The target is a glycosyltransferase family 9 protein from Xanthomonadaceae, or possibly one domain of it. The site is a largely hydrophobic patch of helix, with neighbouring strands and loops. The binder is a 119-residue nanobody, numbered sequentially rather than by an antibody scheme. All structures and binding effects here are computed, and none is measured.

Target sequence: MIFDLRGGHLGDVMLAMPAMRVGDGVIVAEQHRIPGLDVTWLDAGKGVQSRHAPGLHMTKAWTLAVGREPIKHRLLPRERKLLLVIAPDVDAKERQWDKWGALRNALPGAVWITGRVSRRMWMWVLNAAHTVICPDTGTAHMADALGARVIGLYGRTFQQYAPTWDSSHCIARDRVTDICVEDVLERLHV

Starting nanobody: EVQLLESGGGLVQPGGSLRLSCAASGRTFSDGFLAWFRQAPGKERELVSEIFSGGGTDYADSVKGRFTISRDNSKNTLYLQMNSLKPEDTAVYYCNAVYLEPNGILQYWGQGTLVTVSS

The two are predicted to dock like this:
């Protein structure tokens, strides 16, 4: 099976990954390829595409397109040295949360990932986390795939882009900026 | 106190080889995410290669197939074997170690070792 993810980002690859098997091909730009996934990375070709629709989760769209049940891939050996990781960065303005400073003041013991790090470093830190707080980004999907508890901050796109395996701790509102710090703190204490 | 000390740099002709070493004191490398970076004159520091406790390695495209990162935990030493050296490999090479603690991420840098590739 060849998956056509041209024009997609890392999060799109992560959402398609549960439909993938060993030996499949994946067409995507090099910066969005996942270390440790046993597929053939391709620059060009012809492959399957999924459809987008309101209310259709993107992993479900992929599993339907290829006629497969979702599976969880082991990307790294499990390691849990960190209680809480916060990864606030996101490029899209509509996904940016405006209360990260207040959250930092409330959680002085949390580990923050900001700025540029290598893909392997980023995966290594997320794999060490029991809990990850992040916006609707590739971080939410990578942390979920690595088995961390994800507190994802979502706007209207939650039904399409929620973490595949455990979305039960995420917070979704009409706008990301409608999420308050107390919403996040309540999720940490459950 | 953690200290990283690079060695093995020098002047070498194109096509030659060098082996860089980074000896750590004050902490073991066994739990670390380890890397080599380099900085050429007038350029930003760039990642060359990385290795972590799970044994995974990665390389910048410009050095793949020519450079090999490795470590010897019994000697607490990180290595970079550099083969088929080119003038564009001329840079100061830095050892980097990153550790996870429950309350933070700790990062250490060496002072660097100069590699010059010139005829």
């Amino acid at each position: 099976m060849i998956f056509d993810l041209r024009g997609g980002h890392l999060g799109d690859v992560m959402l398609a990954m549960p439909a993938m098997r060993v030996g499949d091909g994946v067409i995507v730009a090099e910066q969005h390829r996942i270390p440790g996934l046993d597929v053939t990375w391709l620059d060009a070709g012809k492959g399957v595409q999924s459809r987008h629709a309101p209310g259709l989760h993107m992993t479900k769209a992929w599993t339907l397109a290829v006629g497969r049940e979702p599976i969880k891939h082991r990307l790294l050996p499990r390691e849990r040295k960190l209680l809480l990781v916060i990864a606030p960065d996101v490029d899209a303005k509509e996904r940016q949360w405006d209360k990260w400073g207040a959250l930092r003041n409330a959680l002085p013991g949390a580990v923050w990932i900001t700025g540029r790090v290598s893909r392997r470093m980023w995966m290594w830190v997320l794999n060490a986390a029991h809990t990850v707080i992040c916006p609707d980004t590739g971080t939410a999907h990578m942390a979920d795939a690595l088995g961390a508890r994800v507190i994802g901050l979502y706007g209207r796109t939650f039904q399409q882009y929620a973490p595949t395996w455990d979305s039960s701790h995420c917070i979704a509102r009409d706008r990301v900026t409608d999420i308050c710090v107390e919403d996040v703190l309540e999720r940490l204490h459950v | 106190e953690v200290q990283l000390l690079e060695s093995g740099g020098g002047l070498v002709q194109p096509g030659g080889s060098l082996r860089l070493s980074c000896a750590a004191s004050g902490r073991t490398f066994s739990d670390g995410f380890l890397a080599w970076f380099r900085q050429a004159p007038g350029k930003e520091r760039e990642l060359v290669s990385e290795i972590f406790s799970g044994g995974g390695t990665d390389y910048a495209d410009s050095v793949k197939g020519r450079f090999t990162i490795s470590r010897d935990n019994s000697k607490n030493t990180l290595y970079l074997q550099m083969n088929s050296l080119k003038p564009e490999d001329t840079a100061v090479y830095y050892c980097n170690a990153v550790y996870l603690e429950p309350n933070g991420i700790l990062q250490y840098w060496g002072q660097g070792t100069l590699v010059t590739v010139s005829s």

At the start, the nanobody's F33 (CDR1) and V98 (CDR3) rest against target M121 and W124. In CDR2, E50 hydrogen-bonds to target S118, F52 meets target L76, and D58 forms a salt bridge with target R120. In CDR3, L100 lies against target K81, L82 and W124, and I105 against target V111 and V125.

## Step 1: T57P/L100I

With T57P/L100I, the binder is predicted to bind the target more readily. In CDR3, I100 keeps target W124 but trades K81 and L82 for L83 and A128, a nonpolar setting that may suit its branched side chain. In CDR2, P57 only grazes target R120, as threonine did, but binder E50 now leans on that arginine and the G56 backbone hydrogen-bonds to it. Either mutation could be responsible, and both are carried forward.

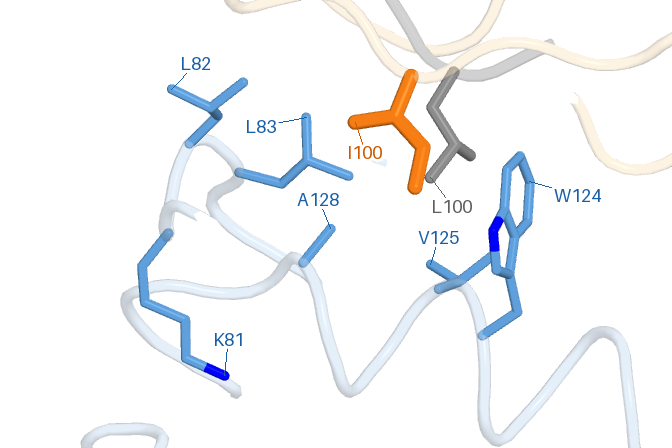
L100I among target K81, L82, L83, W124, V125 and A128, with the old side chain gray, the new one orange and the target's residues blue. Here and below, any dashes link polar atoms that lie close in one sampled model; a bond that most other predictions lack is treated as absent in the text.

## Step 2: F33G/P102S

Predicted binding strength for F33G/P102S is far lower than for the running best. The variant has no reliable pose, so its contacts are unknown. Glycine removes the ring that covered target R120, M121 and W124, whereas P102 in CDR3 only brushed target L82 and L83. Losing the ring is the likelier cause, though the pair is not separated. Neither is kept.

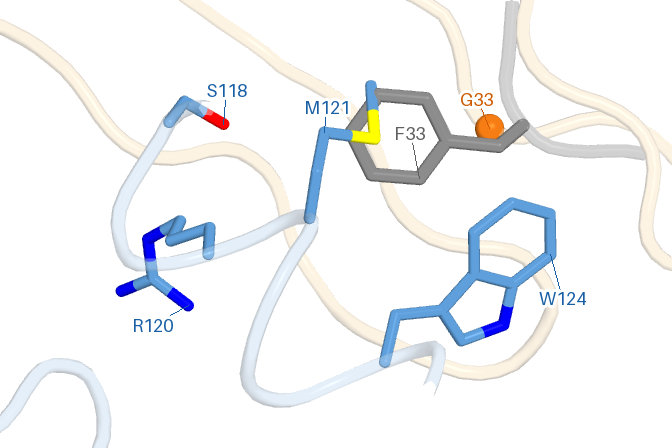
F33G beside target S118, R120, M121 and W124.

## Step 3: F33L/F52Y

Should the binder carry F33L/F52Y, its affinity is expected to fall sharply. Again the model cannot place it with confidence. Both original rings touch target R120 and W124, with F33 also reaching M121 and F52 reaching L76. Leucine lacks a flat aromatic face and tyrosine adds a polar hydroxyl, so either might disturb this cluster. The pair is dropped.

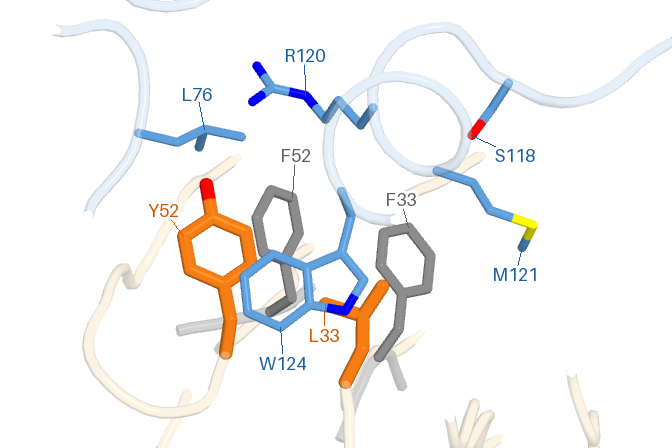
F33L and F52Y with target L76, S118, R120, M121 and W124.

## Step 4: G56E/P57I

The G56E/P57I variant is modelled to bind much less strongly than the running best, and has no dependable pose. Binder G56 had offered a backbone hydrogen bond to target R120, which P57 scarcely contacted. Glutamate might seem a natural partner for arginine, but glycine permits backbone shapes that other residues resist, and CDR2 may need one here. Both mutations are discarded.

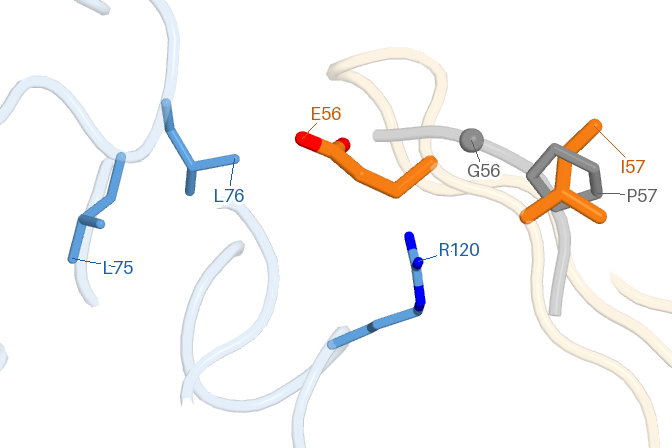
G56E/P57I near target L75, L76 and R120, with the variant laid onto the earlier design's pose.

## Step 5: P102T/G104A

The bottom line on P102T/G104A is improved predicted binding. Both CDR3 positions stay peripheral: 102 shifts from grazing target L82 and L83 to K81, and 104 from target L83 and V111 to L82. Between them, binder N103 gains a backbone-to-backbone hydrogen bond with target K81, while binder I100 exchanges target L83 for K81 and L82. The benefit plausibly comes from a reshaped loop. Both mutations join the running best.

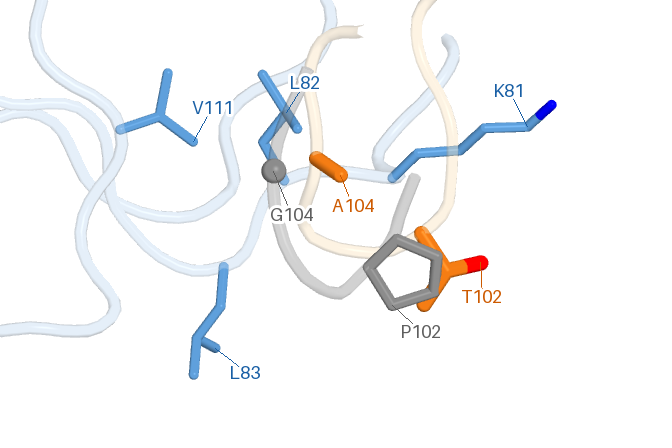
P102T and G104A alongside target K81, L82, L83 and V111.

## Step 6: G55L

The computed effect of G55L on binding, judged against the running best, is an improvement. Glycine at this CDR2 position hardly reached target R120. Leucine lies against that residue and also against target P35 and L76, probably burying nonpolar surface that glycine left uncovered. As the only change, it earns the credit and is kept.

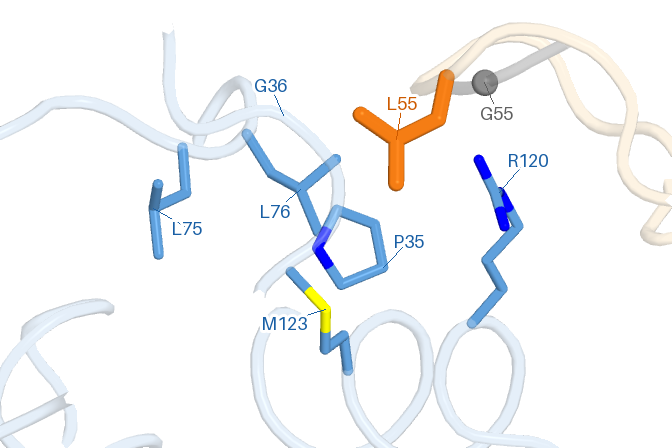
G55L facing target P35, G36, L75, L76, R120 and M123.

## Step 7: F33W

Carrying F33W, the binder is predicted to bind less readily. Tryptophan touches the same target residues as phenylalanine: R120, M121 and W124. However, binder F52 loses target L76 and R120, and binder E50 no longer rests against R120, although the L55 backbone gains a hydrogen bond to it. The larger ring may crowd its neighbours. F33 stays.

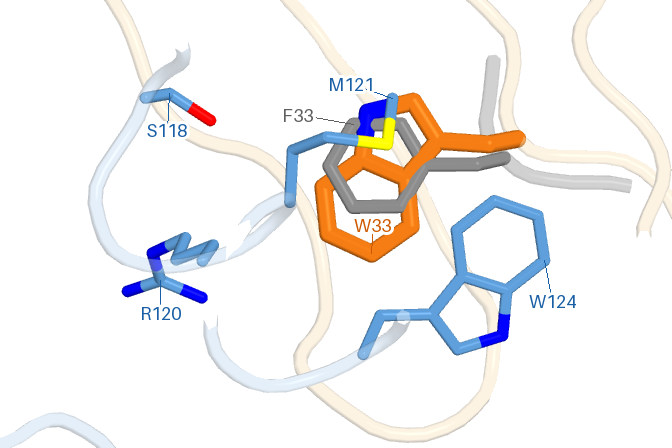
F33W against target S118, R120, M121 and W124.

## Step 8: P57R/T102I

Modelled binding strength for P57R/T102I is about level with the running best. As before, binder position 57 only skims target R120, and 102 only skims target K81. The backbone hydrogen bond to R120 passes from binder G56 to L55, which also reaches target M123, while binder F52 loses target L76 and R120. These shifts appear to cancel, and neither mutation is adopted.

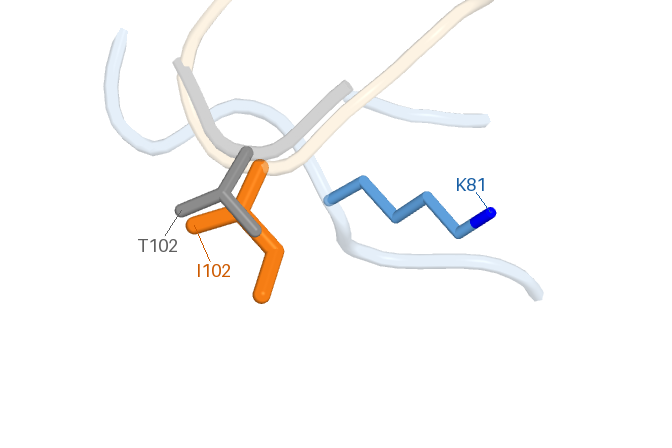
T102I near target K81.

## Step 9: T102H

Should the binder carry T102H, its affinity is expected to hold roughly steady. Histidine makes the same glancing contact with target K81 as threonine, and the rest of the interface is unchanged. This side chain seems to contribute little, so T102 remains.

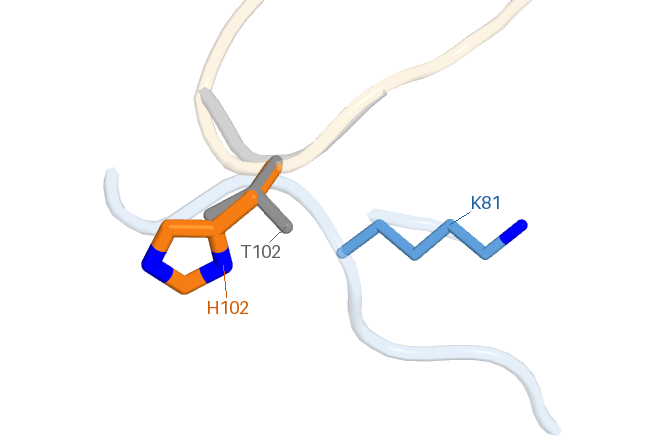
T102H near target K81.

## Step 10: E50A/G56A

The E50A/G56A variant is predicted to bind far less strongly than the running best. A50 makes no lasting contact, giving up glutamate's hydrogen bond to target S118 and its contact with target R120. A56 retains the backbone hydrogen bond to R120. This points to the missing glutamate, but strain from replacing G56 cannot be excluded, especially as the earlier variant lacking that glycine also fared badly. Neither is kept.

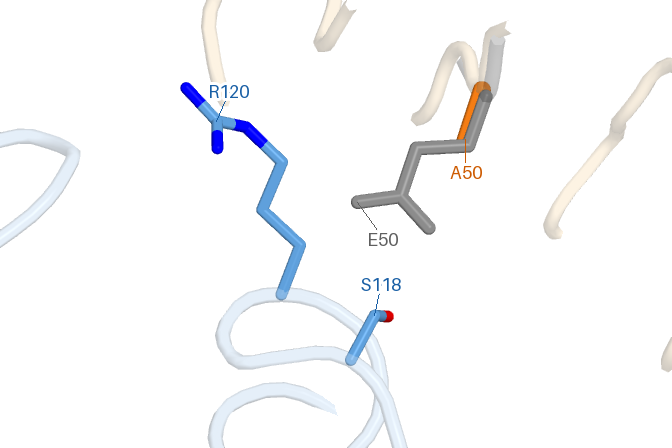
E50A beside target S118 and R120.

## Step 11: P57L/A104L

For P57L/A104L, the bottom line is predicted binding essentially unaffected. The leucines only brush target R120 and L82, respectively, like the residues they replace. CDR2 contacts rearrange as in step 8, and binder I100 picks up target V125. Extra hydrophobic bulk seems to offer little where it stays at the margin. The running best stands.

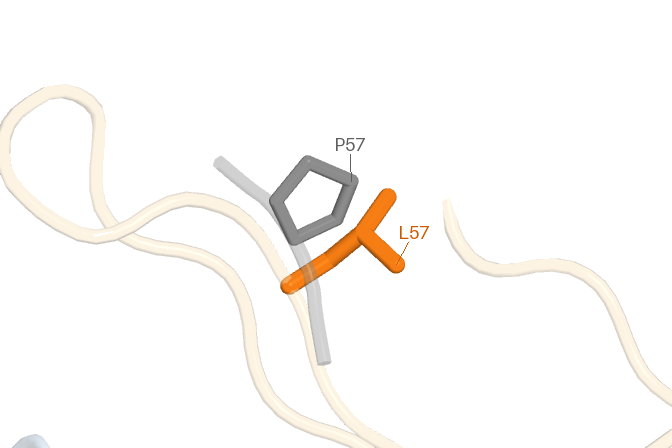
P57L, with no target residue close enough to be drawn.

## Step 12: L55F

The modelled effect of L55F on binding is about neutral. Phenylalanine keeps leucine's contacts with target P35, L76 and R120 and adds M123, while binder I100 gains target V125. Binder F52, however, loses target L76 and R120, which may offset those gains. L55 is retained.

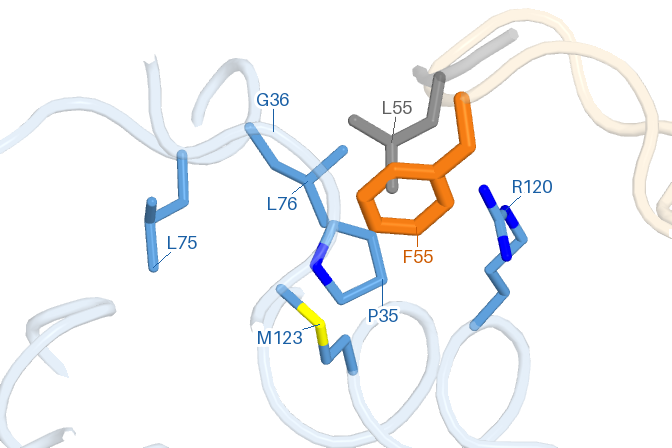
L55F facing target P35, G36, L75, L76, R120 and M123.

## Step 13: F52Y/P57A

With F52Y/P57A, the binder is predicted to bind much as before. Y52 stays against target W124 and adds a hydrogen bond to it, but gives up target L76 and R120. A57, like proline, merely grazes R120. Binder L55 takes over the backbone hydrogen bond from G56 and reaches target M123. Tyrosine's tolerance here makes F33L the stronger suspect in step 3, though the surrounding sequence differs. Neither mutation is carried forward.

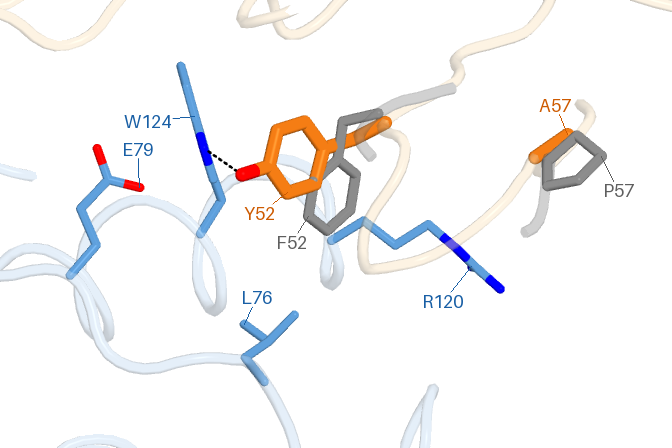
F52Y and P57A with target L76, E79, R120 and W124.

## Step 14: F33L/Y99N

Computed binding strength for F33L/Y99N is far below that of the running best. L33 still meets target M121 and W124 but loses R120, as does binder F52. In CDR3, N99 has only the faint contact with target W124 that tyrosine had. Every variant replacing F33 has fared worse, suggesting that its ring fits particularly well, although Y99 might also support the loop. The pair is dropped.

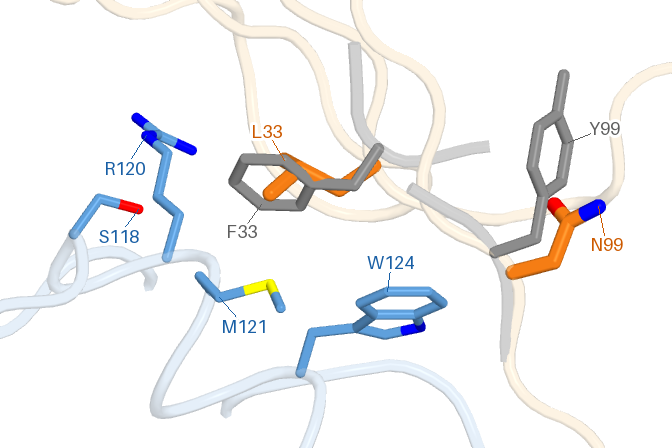
F33L and Y99N near target S118, R120, M121 and W124.

## Step 15: I105L

Should the binder carry I105L, its affinity is expected to rise. Leucine keeps target V111 and V125 but releases L82. Binder N103 gains a backbone-to-backbone hydrogen bond with that L82, and binder I100 regains target L83, so the different branching may let CDR3 settle more closely. Farther away, binder L55 loses target R120, and target E30 loses both an unfavorable approach by framework D61 and a salt bridge with framework K64. The mutation is kept.

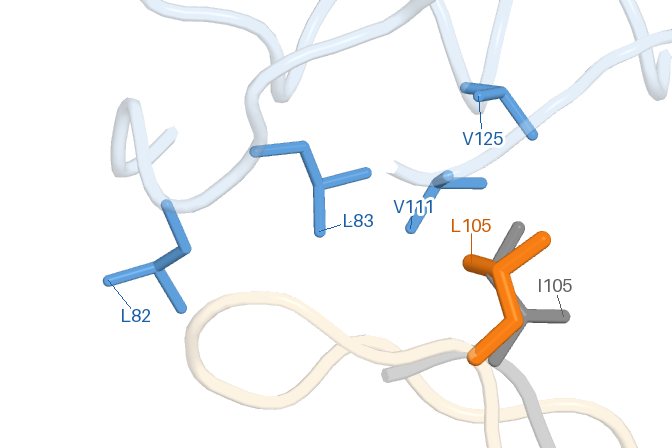
I105L among target L82, L83, V111 and V125.

## The resulting design

The overall best carries G55L/T57P/L100I/P102T/G104A/I105L. It has a confidently modelled interface and is predicted to bind far better than the starting nanobody.

Final nanobody: EVQLLESGGGLVQPGGSLRLSCAASGRTFSDGFLAWFRQAPGKERELVSEIFSGLGPDYADSVKGRFTISRDNSKNTLYLQMNSLKPEDTAVYYCNAVYIETNALLQYWGQGTLVTVSS

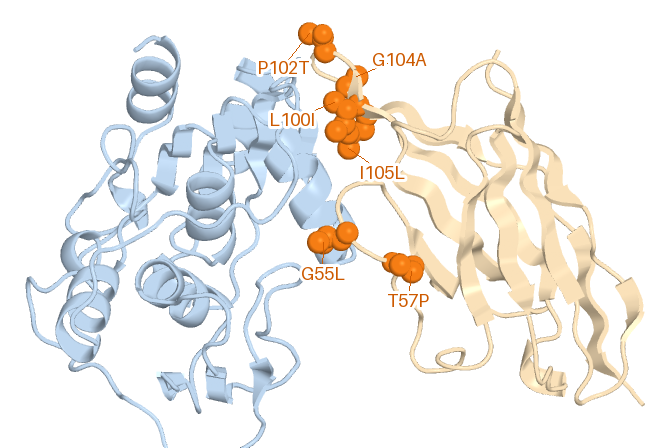
The whole final complex, with the target pale blue, the binder pale orange and the side chains that differ from the start as orange spheres.

## What this target wants

The predictions favor a hydrophobic core over target M121 and W124, built from binder F33 and V98, with an aromatic residue at 52 alongside. Around target S118 and R120, they favor keeping the binder's acidic E50 and D58 and its flexible G56, though none of these was changed alone.

They also favor nonpolar side chains on both flanks. Leucine or phenylalanine at binder position 55 covers target P35 and L76. On the CDR3 side, I100 meets target L82, L83, W124 and A128, L105 meets target V111 and V125, and the N103 backbone pairs with target L82.

Binder positions 57, 102 and 104 accept varied side chains, but enlarging them brings no predicted gain. The changes to avoid are shrinking or enlarging F33 and, less certainly, removing the glutamate at 50 or the glycine at 56.